The target was a GCN5-related N-acetyltransferase from Terriglobia, possibly a single domain of the protein, with the sequence: MGLLEYIPATRRILRHLSADPQDFAAEHGIHLHELSQSVAQHSLEFMRTFSLETPADWFGYLVVEAETQQMAGTCSFKGPPVDHALEIAYFTFPGFEGRGIGTAMAKFLLERAAQLPGVTAVIAHTSPEPGASTRILEKVGLQLLGPAEEDGIPVWLWKKDLGR

The starting design was an 80-residue minibinder: MSFFSYSPLESEVYGAIGDYVKERRKENGEDVEVDEEEVESAAEELLEELKEDFPGLFSTKKAQEKALEFLRELLRELRR

This is the structural model for those sequences.
């Protein structure tokens, strides 16, 4: 697996990518994906519900393949801890699957979560069927707890205790 | 705090849109334009593909309706 670069998805970074993707690409020396601008736009909409004074400005990441400088995905925490558990999410862009990128992003977030005070577990949701996302979570050590609902949508819930 | 709040449903919709854009670029070049009538037909077609690939995730009317709304939103963004 090639090296990945994790660019903190600050409000400044996302505003630049959302507003002028060609200039962003040139300034950062990276190649964008078809979804790059859209994910930045939607992330900014989501961020309006959060304070700019918190460390949350660096909890989300644009993920780039170091060798090719192609943006390959995003990863982040899905908000503050609930009951001392922190939810992770990662998305490998179409065309970048099967390179171990999803597994690397999940591991990166787990390592970050282990360093955050007051976080004792990591959770994730997947579609309720076997597939790439379930294989990734198994590889990084989350256990399937069973069926659940996320906003009324059927999902599978996964968890890893961080052992602190 | 999270800047990328993707549910499983949103992730799979994004994936379908990304594949759609790639296919349209192979057929029509770099620019992808989708008029409003095309938005509706494309969203319905993509939803049927999602239901086939992820039958559990899209097993309820609520999931299908939410997916369709998000598909429309993303397809309209391609209209520029």
């Amino acid at each position: 697996m090639g090296l990945l670069e994790y660019i903190p998805a600050t409000r400044r970074i996302l505003r630049h990518l959302s507003a002028d993707p060609q200039d962003f690409a040139a300034e950062h020396g990276i190649h964008l994906h078809e979804l790059s601008q859209s994910v930045a736009q939607h992330s900014l909409e989501f961020m309006r519900t959060f304070s700019l004074e918190t460390p949350a400005d660096w909890f989300g990441y644009l993920v780039v393949e170091a060798e090719t400088q192609q943006m390959a995905g995003t990863c982040s925490f899905k908000g503050p801890p609930v009951d001392h558990a922190l939810e992770i999410a990662y998305f490998t862009f179409p065309g970048f699957e099967g390179r171990g990128i999803g597994t690397a992003m999940a591991k990166f977030l787990l390592e970050r979560a282990a360093q955050l005070p007051g976080v004792t577990a990591v959770i994730a949701h997947t579609s309720p069927e076997p597939g790439a996302s379930t294989r990734i979570l198994e590889k990084v050590g989350l256990q399937l707890l069973g069926p659940a609902e996320e906003d009324g949508i059927p999902v599978w819930l996964w968890k890893k205790d961080l052992g602190r | 705090m999270s800047f990328f709040s993707y549910s499983p449903l949103e992730s799979e919709v994004y994936g379908a849109i990304g594949d759609y854009v790639k296919e349209r670029r192979k057929e029509n070049g770099e620019d992808v334009e989708v008029d409003e009538e095309e938005v509706e037909s494309a969203a319905e077609e993509l939803l049927e593909e999602l239901k086939e690939d992820f039958p559990g995730l899209f097993s309820t009317k609520k999931a299908q309706e939410k997916a369709l709304e998000f598909l429309r939103e993303l397809l309209r963004e391609l209209r520029r």

The site spanned a helical face of the target (L35 to F46), strands bearing F91 and H125, and the segments S127–E129 and D151–V155. The binder met it with its N-terminal loop, helices 1 and 3, and the loop before helix 3. All structures and binding changes described here were computed by a model, and none was measured. Each trial edited one binder residue in the reference, the leading design at that point.

The first trial, K66R, left computed binding essentially unchanged. In helix 3, lysine had formed a salt bridge with the target's D151 and rested against I153, whereas arginine only grazed D151. The salt bridge therefore seemed dispensable, and the starting design remained the reference.

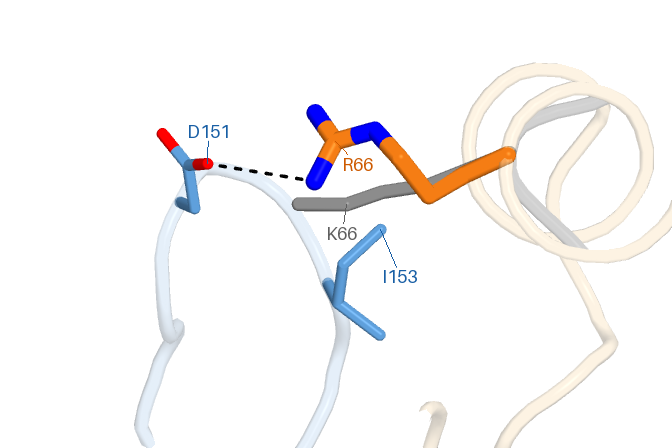
K66R beside target D151 and I153, with the old side chain in gray, the new one in orange and target residues in blue. Dashes in these pictures mark polar contacts in a single prediction; a bond that most other predictions lack is treated as absent in the text.

M1Q was predicted to be harmless. The terminal methionine had lain against the target's F50 and P80, while the more polar glutamine sat elsewhere, just brushing target D151. This suggested a loosely held chain end.

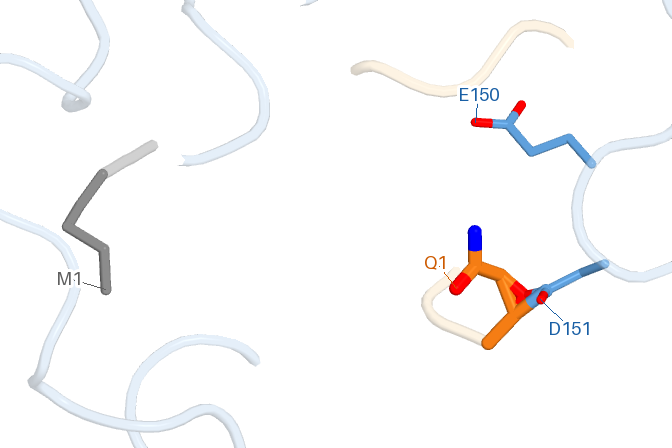
M1Q with target E150 and D151, the old binder overlaid on the new pose.

With S2D, computed binding held steady. Serine and aspartate both leaned on the target's K78, and the added negative charge formed no salt bridge with it.

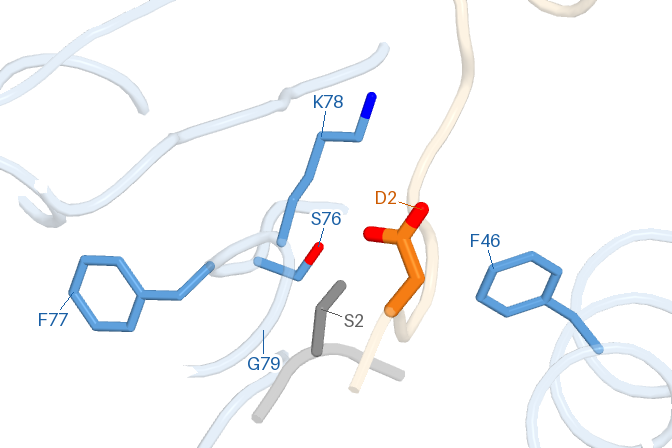
S2D with target F46 and S76 through G79.

L57V brought a predicted loss. In the loop before helix 3, both side chains contacted the target's S127 and P128, and binder P8 and E12 even gained contacts with S127. The contacts thus left the loss unexplained, although the shorter, β-branched valine may have fitted this surface less closely.

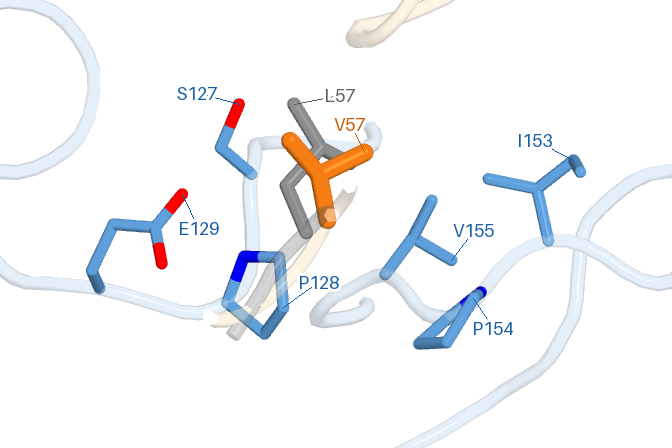
L57V with target S127–E129 and I153–V155.

Y14F made no appreciable difference to predicted binding. This helix 1 tyrosine had nestled against the target's L35, V39 and F91 and hydrogen-bonded to H42. Phenylalanine gave up the bond but kept the nonpolar contacts and also touched target S38 and H42, so the hydroxyl appeared to be optional.

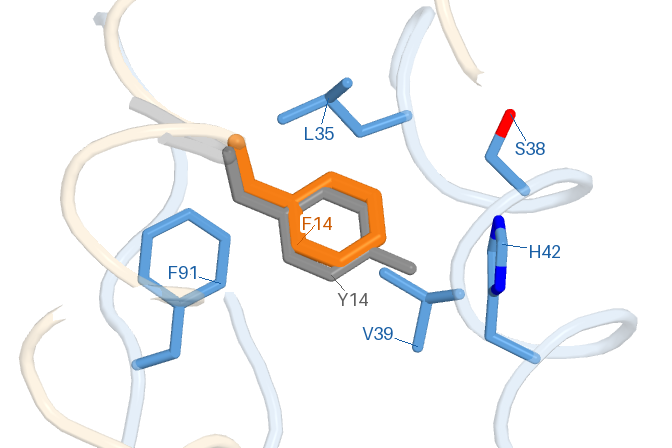
Y14F among target L35, S38, V39, H42 and F91.

L9F was predicted to impair binding. Leucine and phenylalanine both met the target's I153 from helix 1, and binder K66 gained a hydrogen bond to the backbone of target D151. No lost contact accounted for the result, but the larger, rigid ring may have been a poorer match for the isoleucine.

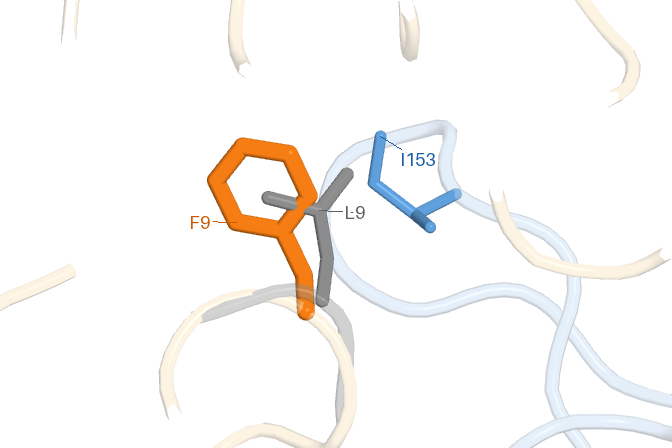
L9F next to target I153.

R25K was neutral in the prediction. The helix 1 arginine had formed a salt bridge with the target's E34, which lysine reduced to a simple contact. As at position 66, the ion pair seemed to add little, perhaps because water competes well for charged groups at a protein surface.

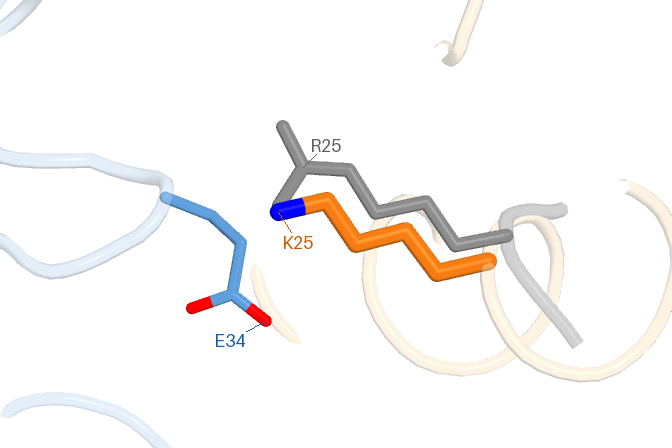
R25K next to target E34.

Computed binding went up with Y6M, which became the new reference. In the N-terminal loop, tyrosine had contacted the target's V39 and F91 and made a backbone hydrogen bond to K78, while methionine retained only F91. Those contacts did not explain a gain. One possibility was that a slender, flexible, nonpolar side chain let the loop settle more easily against the target's strands.

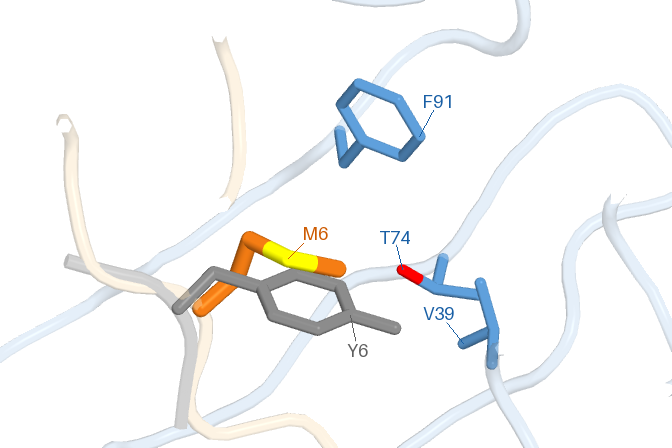
Y6M with target V39, T74 and F91.

E77Q, made on the Y6M design, had little predicted effect. The helix 3 glutamate had hydrogen-bonded to the target's S38 and H42. Glutamine kept the S38 bond, and binder E10 and Y14 picked up contacts with H42, so a negative charge did not seem necessary here.

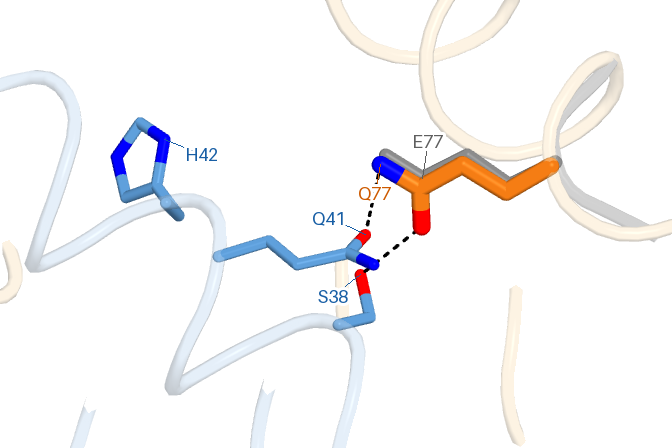
E77Q with target S38, Q41 and H42.

S2K neither raised nor lowered computed binding noticeably. In the reference, serine had hydrogen-bonded to the target's S76 and the F77 backbone and touched K78. Lysine found no stable partner, and binder F4 lost its hold on target T74 and S76. Having accepted either charge, position 2 appeared undemanding.

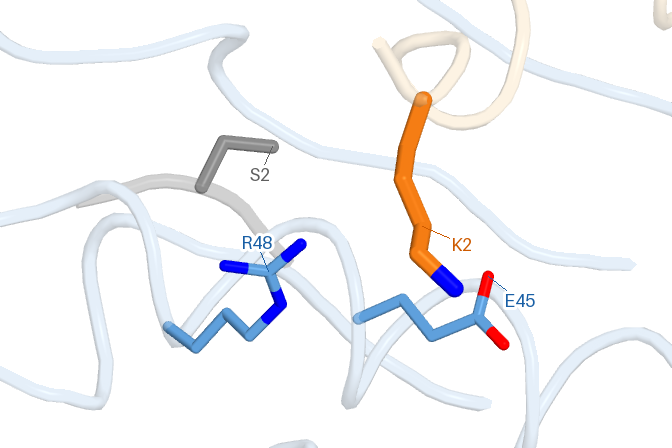
S2K with target E45 and R48, the old binder overlaid on the new pose.

Y14I was predicted to be harmful. Isoleucine still reached the target's L35 and F91 but lost V39, which both tyrosine and phenylalanine had contacted. An aromatic ring probably spanned this hydrophobic patch better than a short, branched chain could. Binder S2 also lost its hydrogen bonds to target S76 and F77, though the previous trial had shed those without cost.

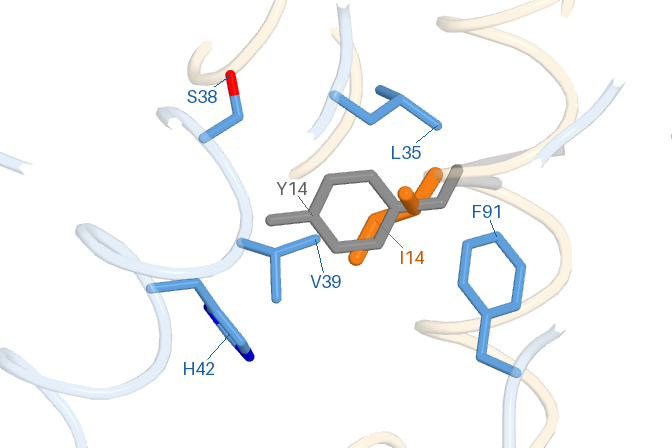
Y14I among target L35, S38, V39, H42 and F91.

After S5P, predicted binding stayed level. Serine had lain against the target's F46, whereas proline made only glancing contact with T74 and A89, and the S2 hydrogen bonds again disappeared. The binder's N-terminal loop seemed able to adopt several comparable arrangements.

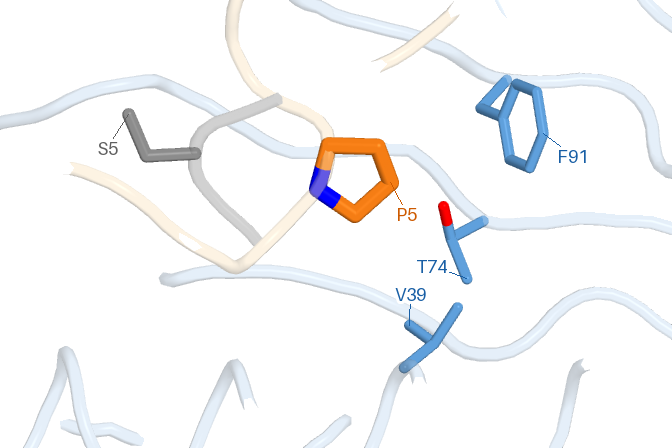
S5P with target V39, T74 and F91, the old binder overlaid on the new pose.

S11T was also predicted to be harmless. Both small helix 1 side chains sat against the target's F91, so the extra methyl group was apparently accommodated without benefit. Once more, binder S2 let go of target S76 and F77.

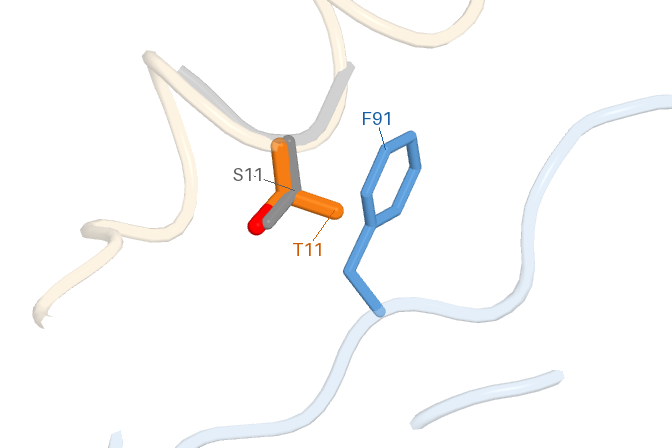
S11T next to target F91.

E73V produced no clear shift in computed binding. The helix 3 glutamate had touched and hydrogen-bonded to the target's H42, which valine scarcely reached. Neither that bond nor those of binder S2, lost here too, appeared essential.

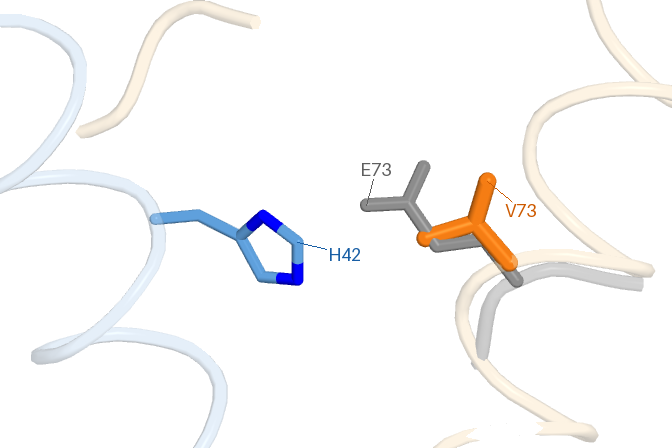
E73V next to target H42.

F54R gave a predicted gain and was carried forward with Y6M. In the loop before helix 3, both phenylalanine and arginine lay against the target's E129. A positive side chain plausibly suited this acidic neighbor better, although no salt bridge appeared. The binder's N-terminus also rearranged: M1 met target H42 and E45, S2 exchanged its bonds to S76 and F77 for a backbone bond to H42, and F3 left target M47. The gain could not be assigned to the local charge alone.

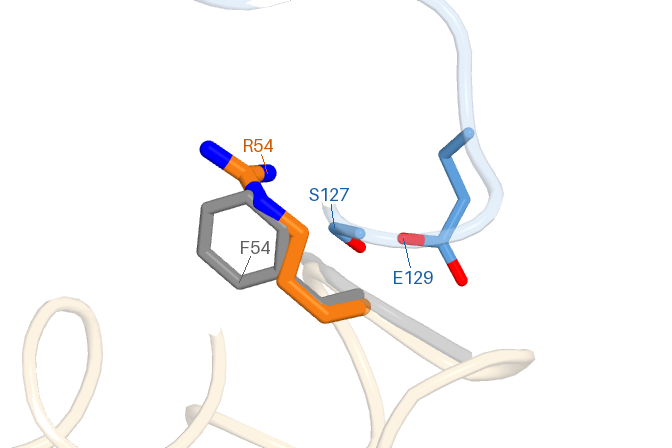
F54R with target S127 and E129.

Against the Y6M/F54R reference, K66S left predicted binding much as it was. Lysine by then only skimmed the target's D151 and I153, and serine kept a faint contact with I153. Binder L57 lost a backbone bond to target E129, and binder K62 its contact with target G152, without evident cost. Position 66 again seemed to contribute little.

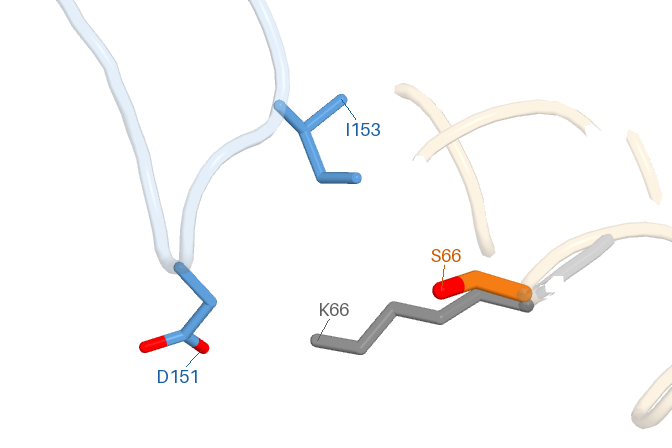
K66S with target D151 and I153.

With L74Q, computed binding went down. The helix 3 leucine had rested against the target's H42, whereas glutamine hydrogen-bonded to S38 instead. Binder I17 gained a contact with target L35, but the contacts of binder M1 and S2 with target H42 and E45 were lost. Nonpolar contact with the histidine ring was probably worth more than the new polar bond.

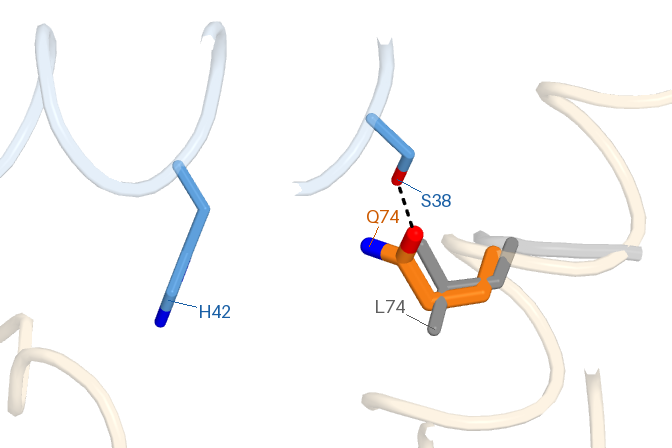
L74Q with target S38 and H42.

A63Y was predicted to weaken binding. The helix 3 alanine had sat against the target's I153. Tyrosine kept that contact, reached G152 and hydrogen-bonded to the D151 backbone, but binder K62 lost its own hold on those last two residues, and binder T60 parted from target P154. The bulky ring seemed to displace its neighbors where a methyl group had left them room.

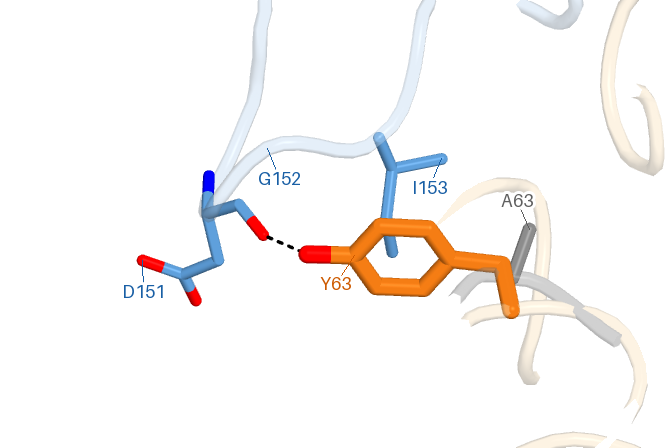
A63Y with target D151, G152 and I153.

The best design overall was Y6M/F54R, with a large predicted gain over the start and a confidently modelled interface. Its sequence was: MSFFSMSPLESEVYGAIGDYVKERRKENGEDVEVDEEEVESAAEELLEELKEDRPGLFSTKKAQEKALEFLRELLRELRR

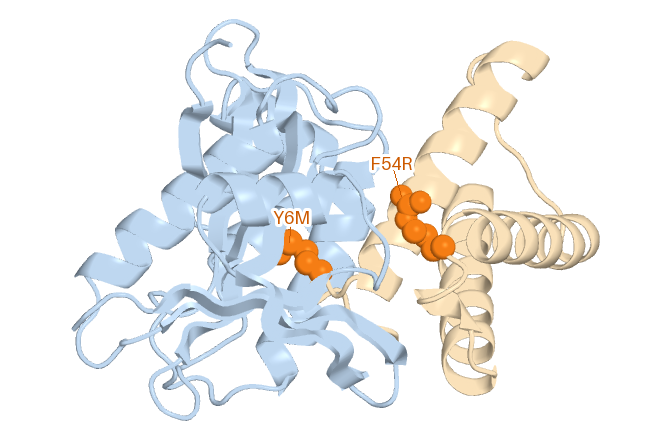
The final complex, with the target in pale blue, the binder in pale orange and the side chains changed from the start as orange spheres.

Taken together, the predictions favored well-fitted nonpolar side chains at a few binder positions. Methionine was preferred to tyrosine at position 6, and in the final model it lay across the target's T74–S76 and A89–F91. Position 14 called for an aromatic ring over target L35, V39 and F91. Leucine was favored at position 9 against target I153, at 57 against S127 and P128, and at 74 against H42, as was a small residue at 63 beside I153. The one charge change predicted to help was arginine at 54, next to target E129. Binder F3, F4, P8 and F70 also lined the final interface but were never varied.

The substitutions tried at positions 1, 2, 5, 11, 25, 66, 73 and 77 were tolerated, even where they removed salt bridges or hydrogen bonds. The predictions argued against bulky rings beside the target's I153, shorter β-branched residues at binder positions 14 and 57, and trading the leucine at 74 for a polar side chain.